Designing a minibinder for a Stenotrophomonas tail fiber assembly protein

A leucine flanked by acidic side chains marked the middle of the binding site on the target, a tail fiber assembly protein from Stenotrophomonas. Its partner was a 75-residue helical minibinder. All structures and binding effects described here were predicted, and none were measured.

Target sequence: MYAVNGKGYRVVSDATQLLPGETAMTVLPDDLVARLKVLEARSDRDLELRASDWTQMADAPLTALEKASYQAYRQALRDLPSAPGFPDVPWPPVPVIKDGAASNGQGTIHP

Starting binder: SERERRLEELIRRLWEILRREFGFEESFEDFRRLIREMLAEGRTAREFREAMRKRGVHFGEGDEALELFVEIRRV

Predicted structure:
Amino acid sequence: MYAVNGKGYRVVSDATQLLPGETAMTVLPDDLVARLKVLEARSDRDLELRASDWTQMADAPLTALEKASYQAYRQALRDLPSAPGFPDVPWPPVPVIKDGAASNGQGTIHP
Amino acid sequence: SERERRLEELIRRLWEILRREFGFEESFEDFRRLIREMLAEGRTAREFREAMRKRGVHFGEGDEALELFVEIRRV
């Protein structure tokens, strides 16, 4: 079942787990689900912009092409809420640092 | 190392939140392996949200668990 309030919901086992202001539901209202999808997408976009801020610093260990790829990625993220059909739109792919030498890890990028 | 210790501490804290607030039933070892795989693959907070949704966990706006995953990525 779901514990639902005006901002969102969480999965609960039974009504003893409800917090003040929560209502138990077995089915979520469609308008709540739609609003939450918008809020989730905006939150995830904001988190990814913050996680990639380092790529825009002058001393970031990136090639010029890699930095340009992140600039385009971040612009696509900024434009995402304006895309027709948001939040049900494709997300921009995370840039890959192809030459590996700038990655000091297990072959993944750790911003 | 100190970085490794901090990483383990944060992963355990995240797991405890999931168990306590979301009824998450996977063991710590299975969860730790999932998180370490996601870190090695460079997964985003959105992808973590999606992975948890498949496991019956639905984070709300500004959920502490999502903020903690972002902190784990920065370690």

Binder Ala45 and Val70 lay against that leucine, target Leu47. Around them, binder Arg49, Arg53 and Arg73 paired with an acidic strip formed by target Glu40, Asp44 and Glu48. Each mutant was compared with the baseline, meaning the best design so far, and its mutations were carried forward only if it ranked higher.

The first mutant combined Leu39→Ala and Val70→Lys. Binder Leu39, in helix 2, had no lasting contact with the target, while Val70, in helix 4, rested on target Leu47. I'd call the pair a heavy loser for predicted binding. The binder could not be placed reliably. A charge beside Leu47 may have been costly, although a smaller residue at 39 could also have loosened the fold.

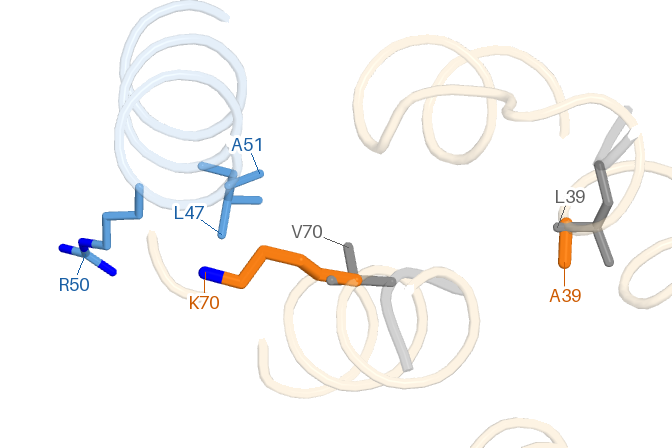
Val70→Lys and Leu39→Ala with target Leu47, Arg50 and Ala51, with old side chains in gray, new ones in orange and target residues in blue. Each close-up shows one of several predicted models, with close polar atoms joined by dashes; the text follows the consensus of the predictions, so the two can differ.

Leu39→Ile came with Arg73→His, which replaced the helix 4 arginine salt-bridged to target Glu48. Carrying both, the binder was predicted to be weaker than the baseline. Its position was uncertain, but histidine, shorter and mostly uncharged, would presumably have struggled to maintain that bridge.

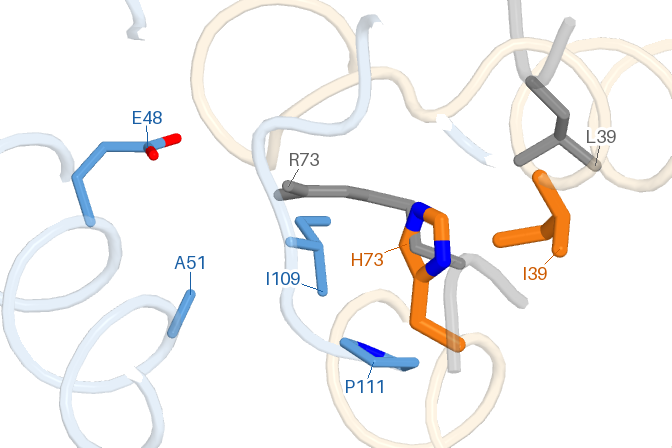
Arg73→His and Leu39→Ile, with target Glu48 and Ala51.

Leu39→Met was paired with His58→Asp, in a loop where binder His58 leaned on target Tyr9 and hydrogen-bonded to it. The predicted consequence was that binding improved, and both mutations entered the baseline. Neither new residue held a steady target contact. The binder shifted, bringing its Glu61 against target Ser43 and its Glu50 near the like-charged target Glu40. These contacts did not clearly explain the gain.

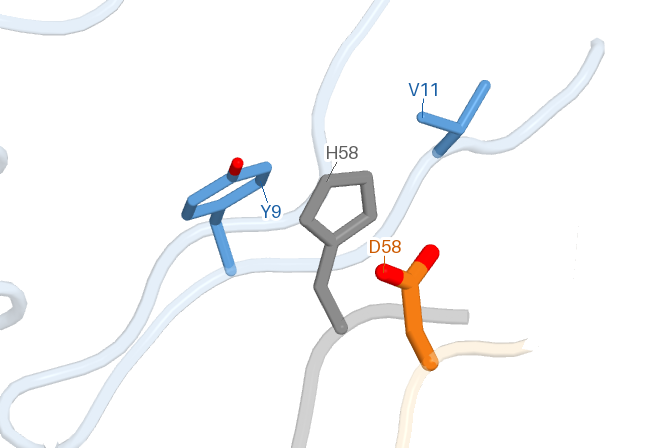
His58→Asp, with target Tyr9 and Val11.

Glu61→Pro changed the loop residue that now touched target Ser43. The mutation spared predicted affinity, and the baseline stood. In an altered pose, the proline met target Leu39 and Glu40, while the backbone of binder Gly62 hydrogen-bonded to Ser43. The new contacts seemed to compensate for the old.

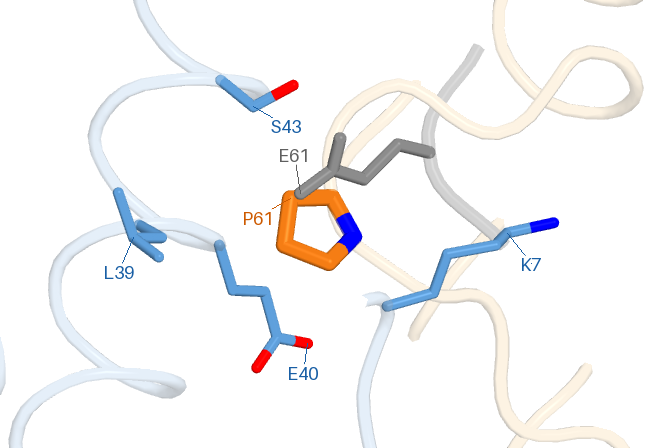
Glu61→Pro, with target Leu39, Glu40 and Ser43.

Leu66→Tyr enlarged a helix 4 residue that only grazed target Asp44 and Leu47. It seemed to leave modelled affinity lower. The tyrosine hydrogen-bonded to Asp44 and pressed against Leu47, but the binder moved, suggesting that making room for the ring cost more than those contacts returned.

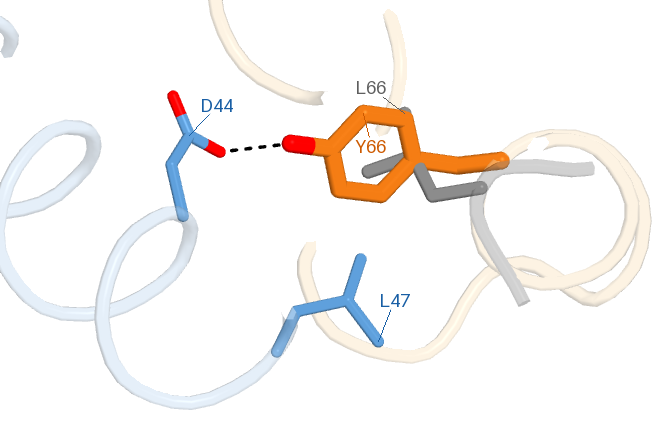
Leu66→Tyr with target Asp44 and Leu47, the old binder laid onto the new pose.

Leu66→Ile, at the same glancing contact, was combined with Arg73→His, at the salt bridge to target Glu48. The computed affinity trailed far behind the baseline's, and no dependable pose emerged. A lost bridge was a plausible cause, as was isoleucine's branching near the backbone, which suits a helix less well than leucine's shape.

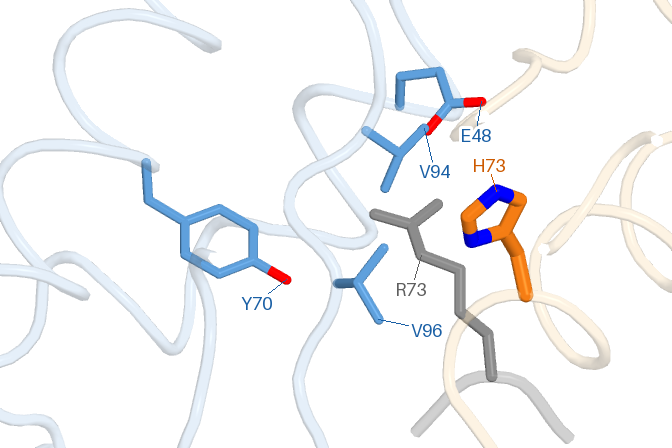
Arg73→His, with target Glu48, Tyr70 and Val94.

Ser1→Glu altered the binder's first residue, which had no settled partner on the target. I'd call it a loser in the predictions. The glutamate found no partner either, and although the pose changed, the contacts left the decline unexplained.

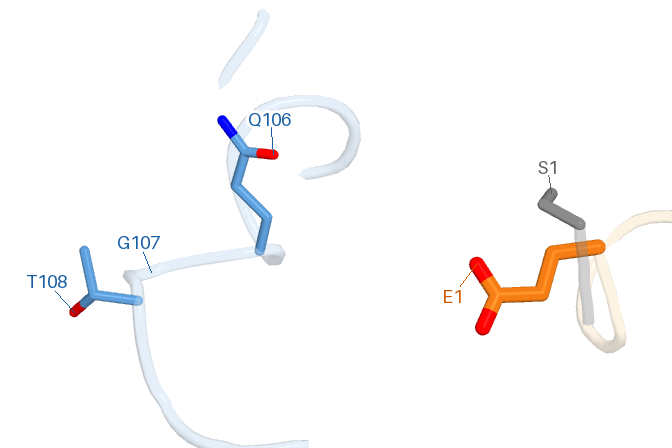
Ser1→Glu, with target Gln106, Gly107 and Thr108.

Arg49→His replaced a helix 3 arginine that lay along target Glu40 and Asp44 and formed a salt bridge with the latter. With histidine there, the binder was expected to bind more weakly than the baseline. His49 touched and hydrogen-bonded to Glu40 but no longer reached Asp44. The binder resettled with its Thr44 on target Trp91 and its Glu50 away from Glu40, apparently too little to repay the missing charge pair.

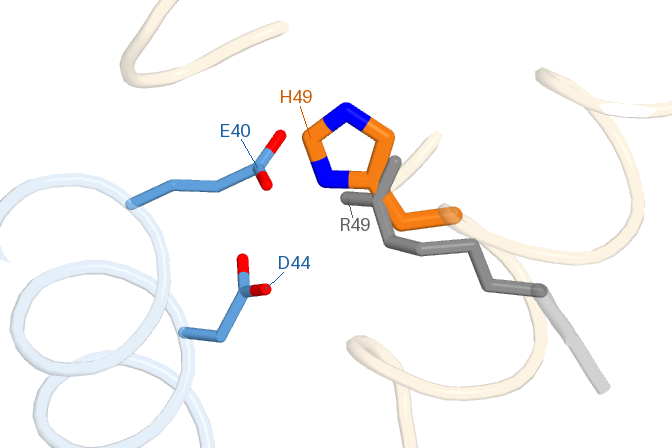
Arg49→His, with target Glu40 and Asp44.

Another mutant joined Leu66→Ile to Arg73→Leu, again changing the light touch on target Asp44 and Leu47 and the bridge to Glu48. As a result, predicted binding worsened sharply, with no trustworthy pose to inspect. Leucine cannot pair with a carboxylate, which suggested a need for charge at 73, though that position was never changed alone.

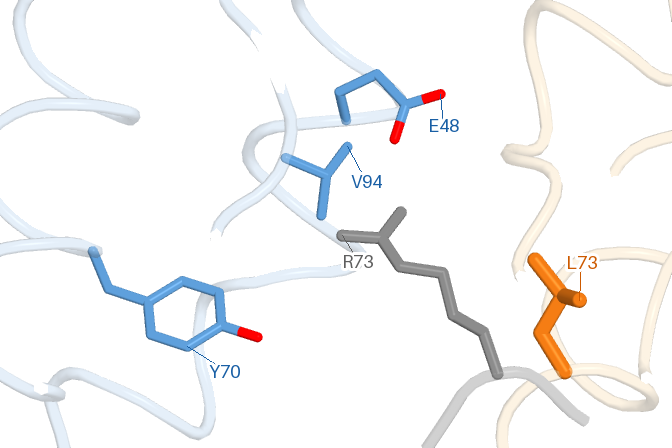
Arg73→Leu, with target Glu48, Tyr70 and Val94.

Leu66→Phe, by itself, replaced the leucine that skimmed target Asp44 and Leu47. The mutation severely compromised computed affinity, and the binding arrangement was unresolved. Taken with the tyrosine mutant, this suggested little room for an aromatic ring, with tyrosine's hydrogen bond perhaps softening the penalty.

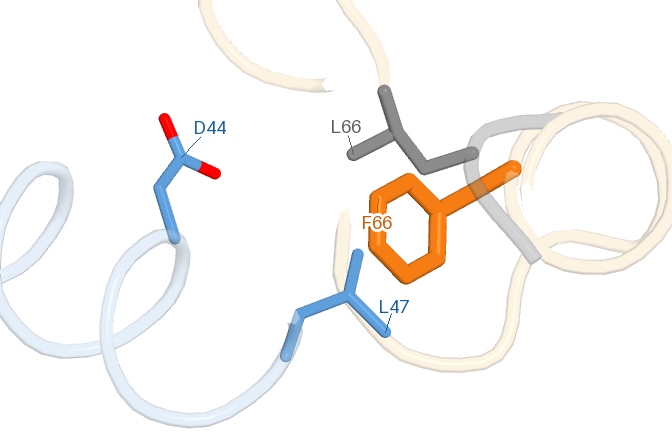
Leu66→Phe with target Asp44 and Leu47, the mutant laid onto the earlier design's pose.

Arg74→Trp changed a residue near the end of helix 4 that rested on target Trp54. It appeared to leave predicted affinity higher, and Trp74 joined the baseline. The indole nestled against target Ala51, Ser52, Trp54 and Tyr70 and hydrogen-bonded to the Ala51 backbone. As the pose adjusted, binder Gly42 formed a hydrogen bond between its backbone and that of target Val94, while binder Thr44 and Ala45 met target Trp91 and Glu48, respectively. This broader fit probably supplied the gain.

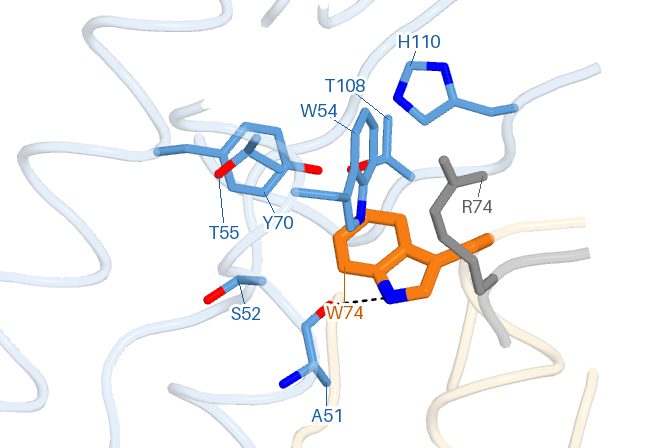
Arg74→Trp, with target Ala51, Ser52, Trp54 and Tyr70.

Arg46→Lys came with Leu66→Val. Binder Arg46, in helix 3, now bridged to target Glu40 and Asp44 and lay against Ala41, Asp44 and Trp91, while binder Leu66 still brushed Asp44 and Leu47. The modelled affinity fell far short of the baseline's. Lys46 retained only Trp91, and Val66 remained peripheral. The binder slid, gaining contacts with target Tyr9, Asp44 and Leu47 but losing packing on Glu48. The reduced grip at 46 was a likely contributor.

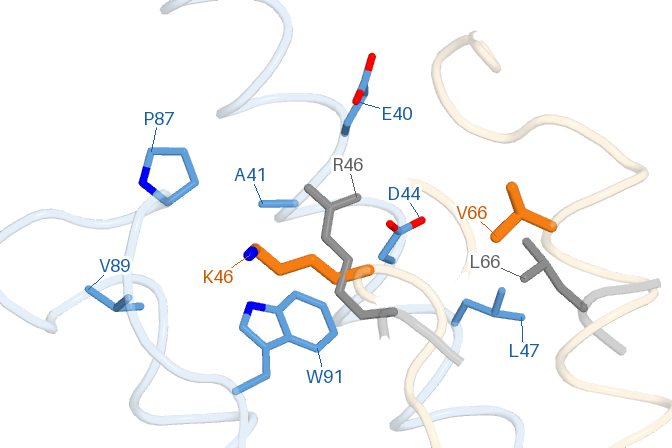
Arg46→Lys and Leu66→Val, with target Glu40, Asp44, Leu47 and Trp91.

Arg3→Trp, in helix 1, and Arg43→Met, in a loop, replaced arginines that just reached target Ile109 and Val94, respectively. I'd call this pair a loser by a wide predicted margin. Trp3 settled on target His110, and Met43 made no lasting contact. Binder Arg46 lost its hold on target Glu40 and Ala41, and binder Ala45 its packing on Glu48, so the harm may have been indirect.

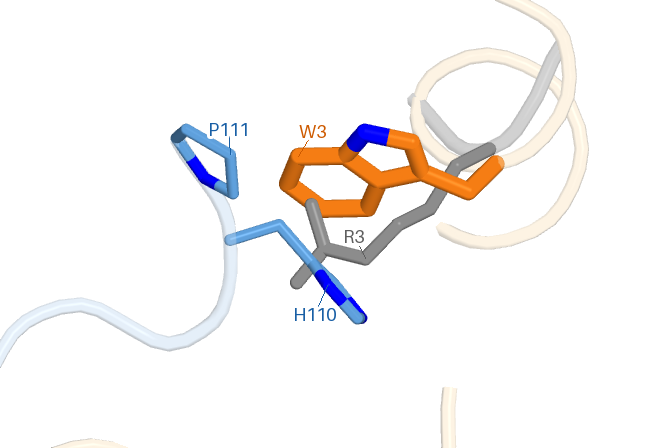
Arg3→Trp with target His110 and Pro111, the old binder laid onto the new pose.

Arg49→Lys and Trp74→Leu changed, respectively, the arginine then bridging target Glu40 and Asp44 and the ring beside target Trp54. Carrying them, the binder was probably much weaker than the baseline, according to the prediction. No convincing pose was found. Both replacements were smaller and might have fallen short of their partners, but their effects could not be separated.

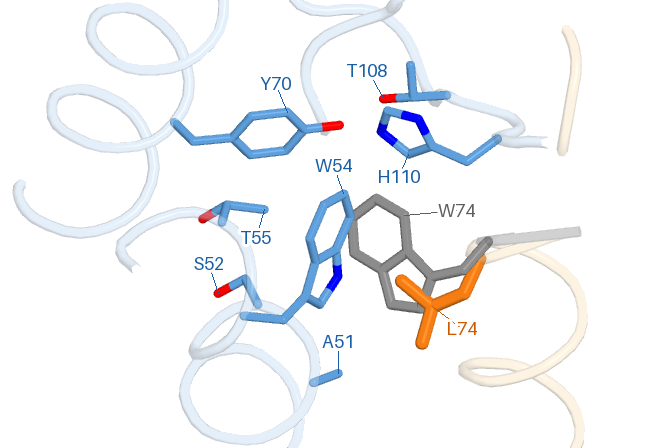
Trp74→Leu with target Ala51, Trp54 and Tyr70, the mutant laid onto the earlier design's pose.

Arg46→Met and Trp74→Ala altered the other arginine bridging target Glu40 and Asp44, along with the same ring. The outcome was that computed binding worsened greatly. In a shifted pose, Met46 still lay against target Asp44 and Trp91 but offered no polar bond, and Ala74 had no stable contact. Either loss could have mattered.

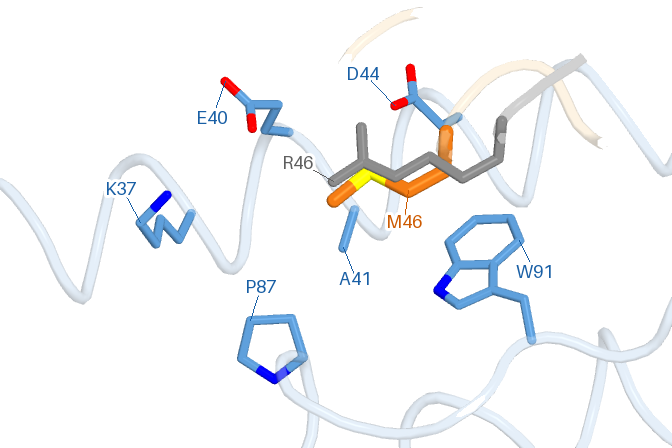
Arg46→Met, with target Glu40, Asp44 and Trp91.

Arg46→Lys was then made alone, at the residue spanning target Glu40, Ala41, Asp44 and Trp91. The mutation cut predicted affinity steeply. Lysine again kept only Trp91. The binder moved, and despite a new hydrogen bond from its Gly62 backbone to target Ser43, it lost packing on target Glu48 and Ser52. Positive charge was evidently insufficient, perhaps because lysine lacks arginine's flat hydrogen-bonding end.

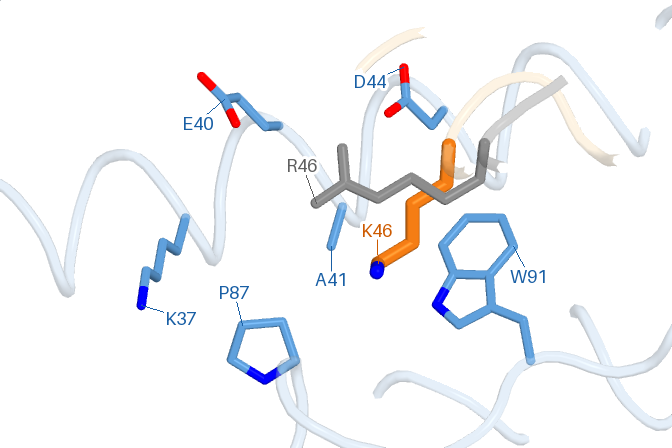
Arg46→Lys, with target Glu40, Ala41, Asp44 and Trp91.

Trp74→Ser and Val75→His changed the ring beside target Trp54 and the terminal valine that lightly touched target Ile109 and Pro111. They seemed to leave expected affinity far lower. Neither new residue engaged the target steadily, and binder Ala45 no longer packed against target Glu48. Vacating the patch around Trp54 was the likelier cause.

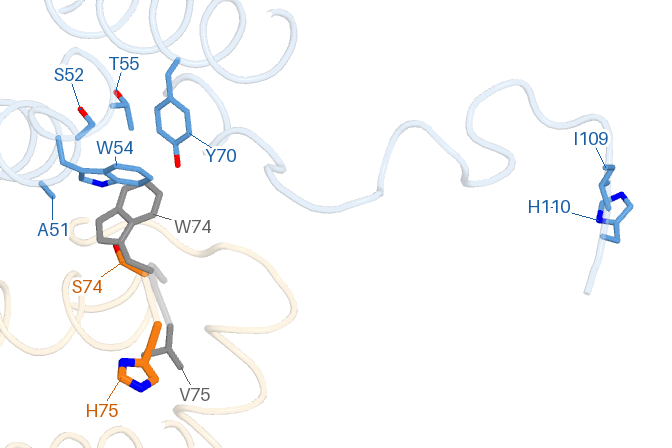
Trp74→Ser and Val75→His, with target Ala51, Trp54, Tyr70 and Ile109.

Arg43→Lys, at the faint contact with target Val94, accompanied Arg46→His, at the contact with target Glu40, Ala41, Asp44 and Trp91. The predicted affinity exceeded the baseline's, and both mutations were kept. Lys43 still only brushed Val94. His46 gave up the salt bridges but stayed against Ala41, Asp44 and Trp91 and hydrogen-bonded to Asp44, while binder Ala45 lost its packing on Glu48. A flat, polar ring plausibly preserved what lysine at 46 could not, though neither mutation could be credited alone.

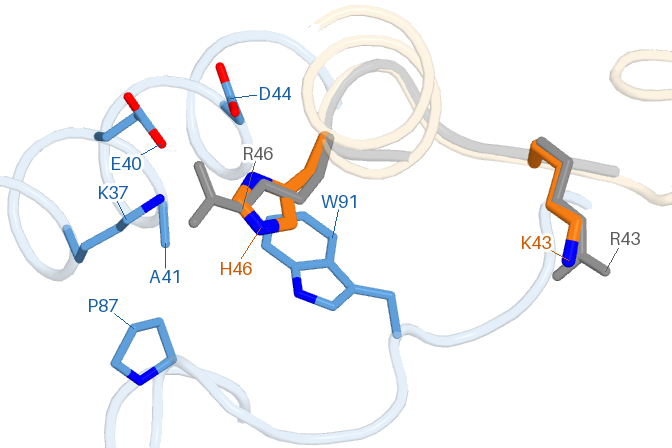
Arg46→His and Arg43→Lys, with target Ala41, Asp44 and Trp91.

Trp74→Arg restored the original residue in place of the ring touching target Ala51, Ser52, Trp54 and Tyr70. I'd call it neutral for predicted binding, and the baseline retained tryptophan. Arg74 contacted only Trp54. Reaching that residue may have been enough here, but the contacts did not explain why tryptophan's earlier advantage had vanished.

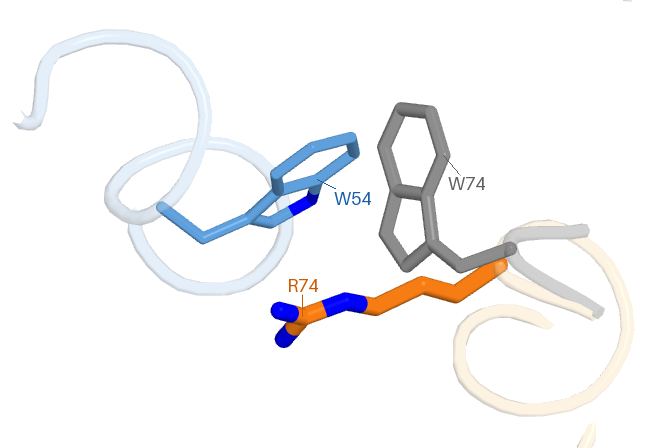
Trp74→Arg with target Trp54, the old binder laid onto the new pose.

The best design overall carried Leu39→Met, Arg43→Lys, Arg46→His, His58→Asp and Arg74→Trp. It was predicted to bind far better than the start, and its interface was modelled with confidence.

Final binder: SERERRLEELIRRLWEILRREFGFEESFEDFRRLIREMMAEGKTAHEFREAMRKRGVDFGEGDEALELFVEIRWV

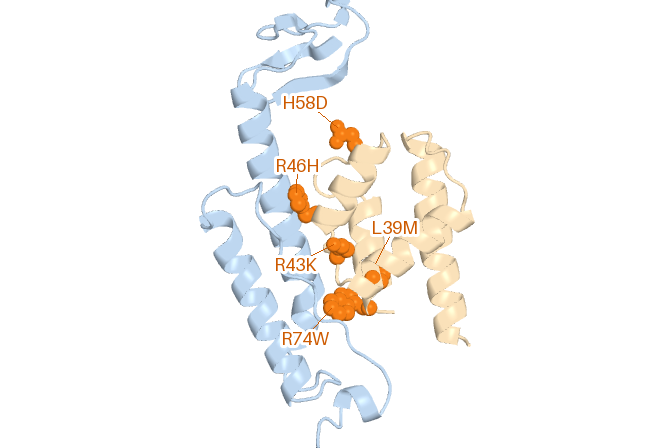
The whole final complex, with the target in pale blue, the binder in pale orange and side chains that differ from the start as orange spheres.

Against this target, the predictions favored complementary charges around a compact hydrophobic center. Binder Arg49 paired with target Glu40 and Asp44, Arg53 with Glu40, Arg73 with Glu48, and Glu67 with Arg50, although binder positions 53 and 67 were never varied. Binder Val70 covered target Leu47 and Ala51, and leucine was preferred at nearby position 66. At binder position 46, the preference was for a flat, polar side chain, histidine or arginine, that could lie against target Trp91 while bonding to Asp44. At 74, it was for one able to reach target Trp54, either tryptophan or arginine.

The predictions argued directly against lysine at binder position 46, histidine at 49, aromatic rings at 66 and, for no visible reason, glutamate at 1. On the less certain evidence of paired mutations, they also argued against lysine at 70, loss of the positive charge at 73, and a side chain at 74 too short to reach the target.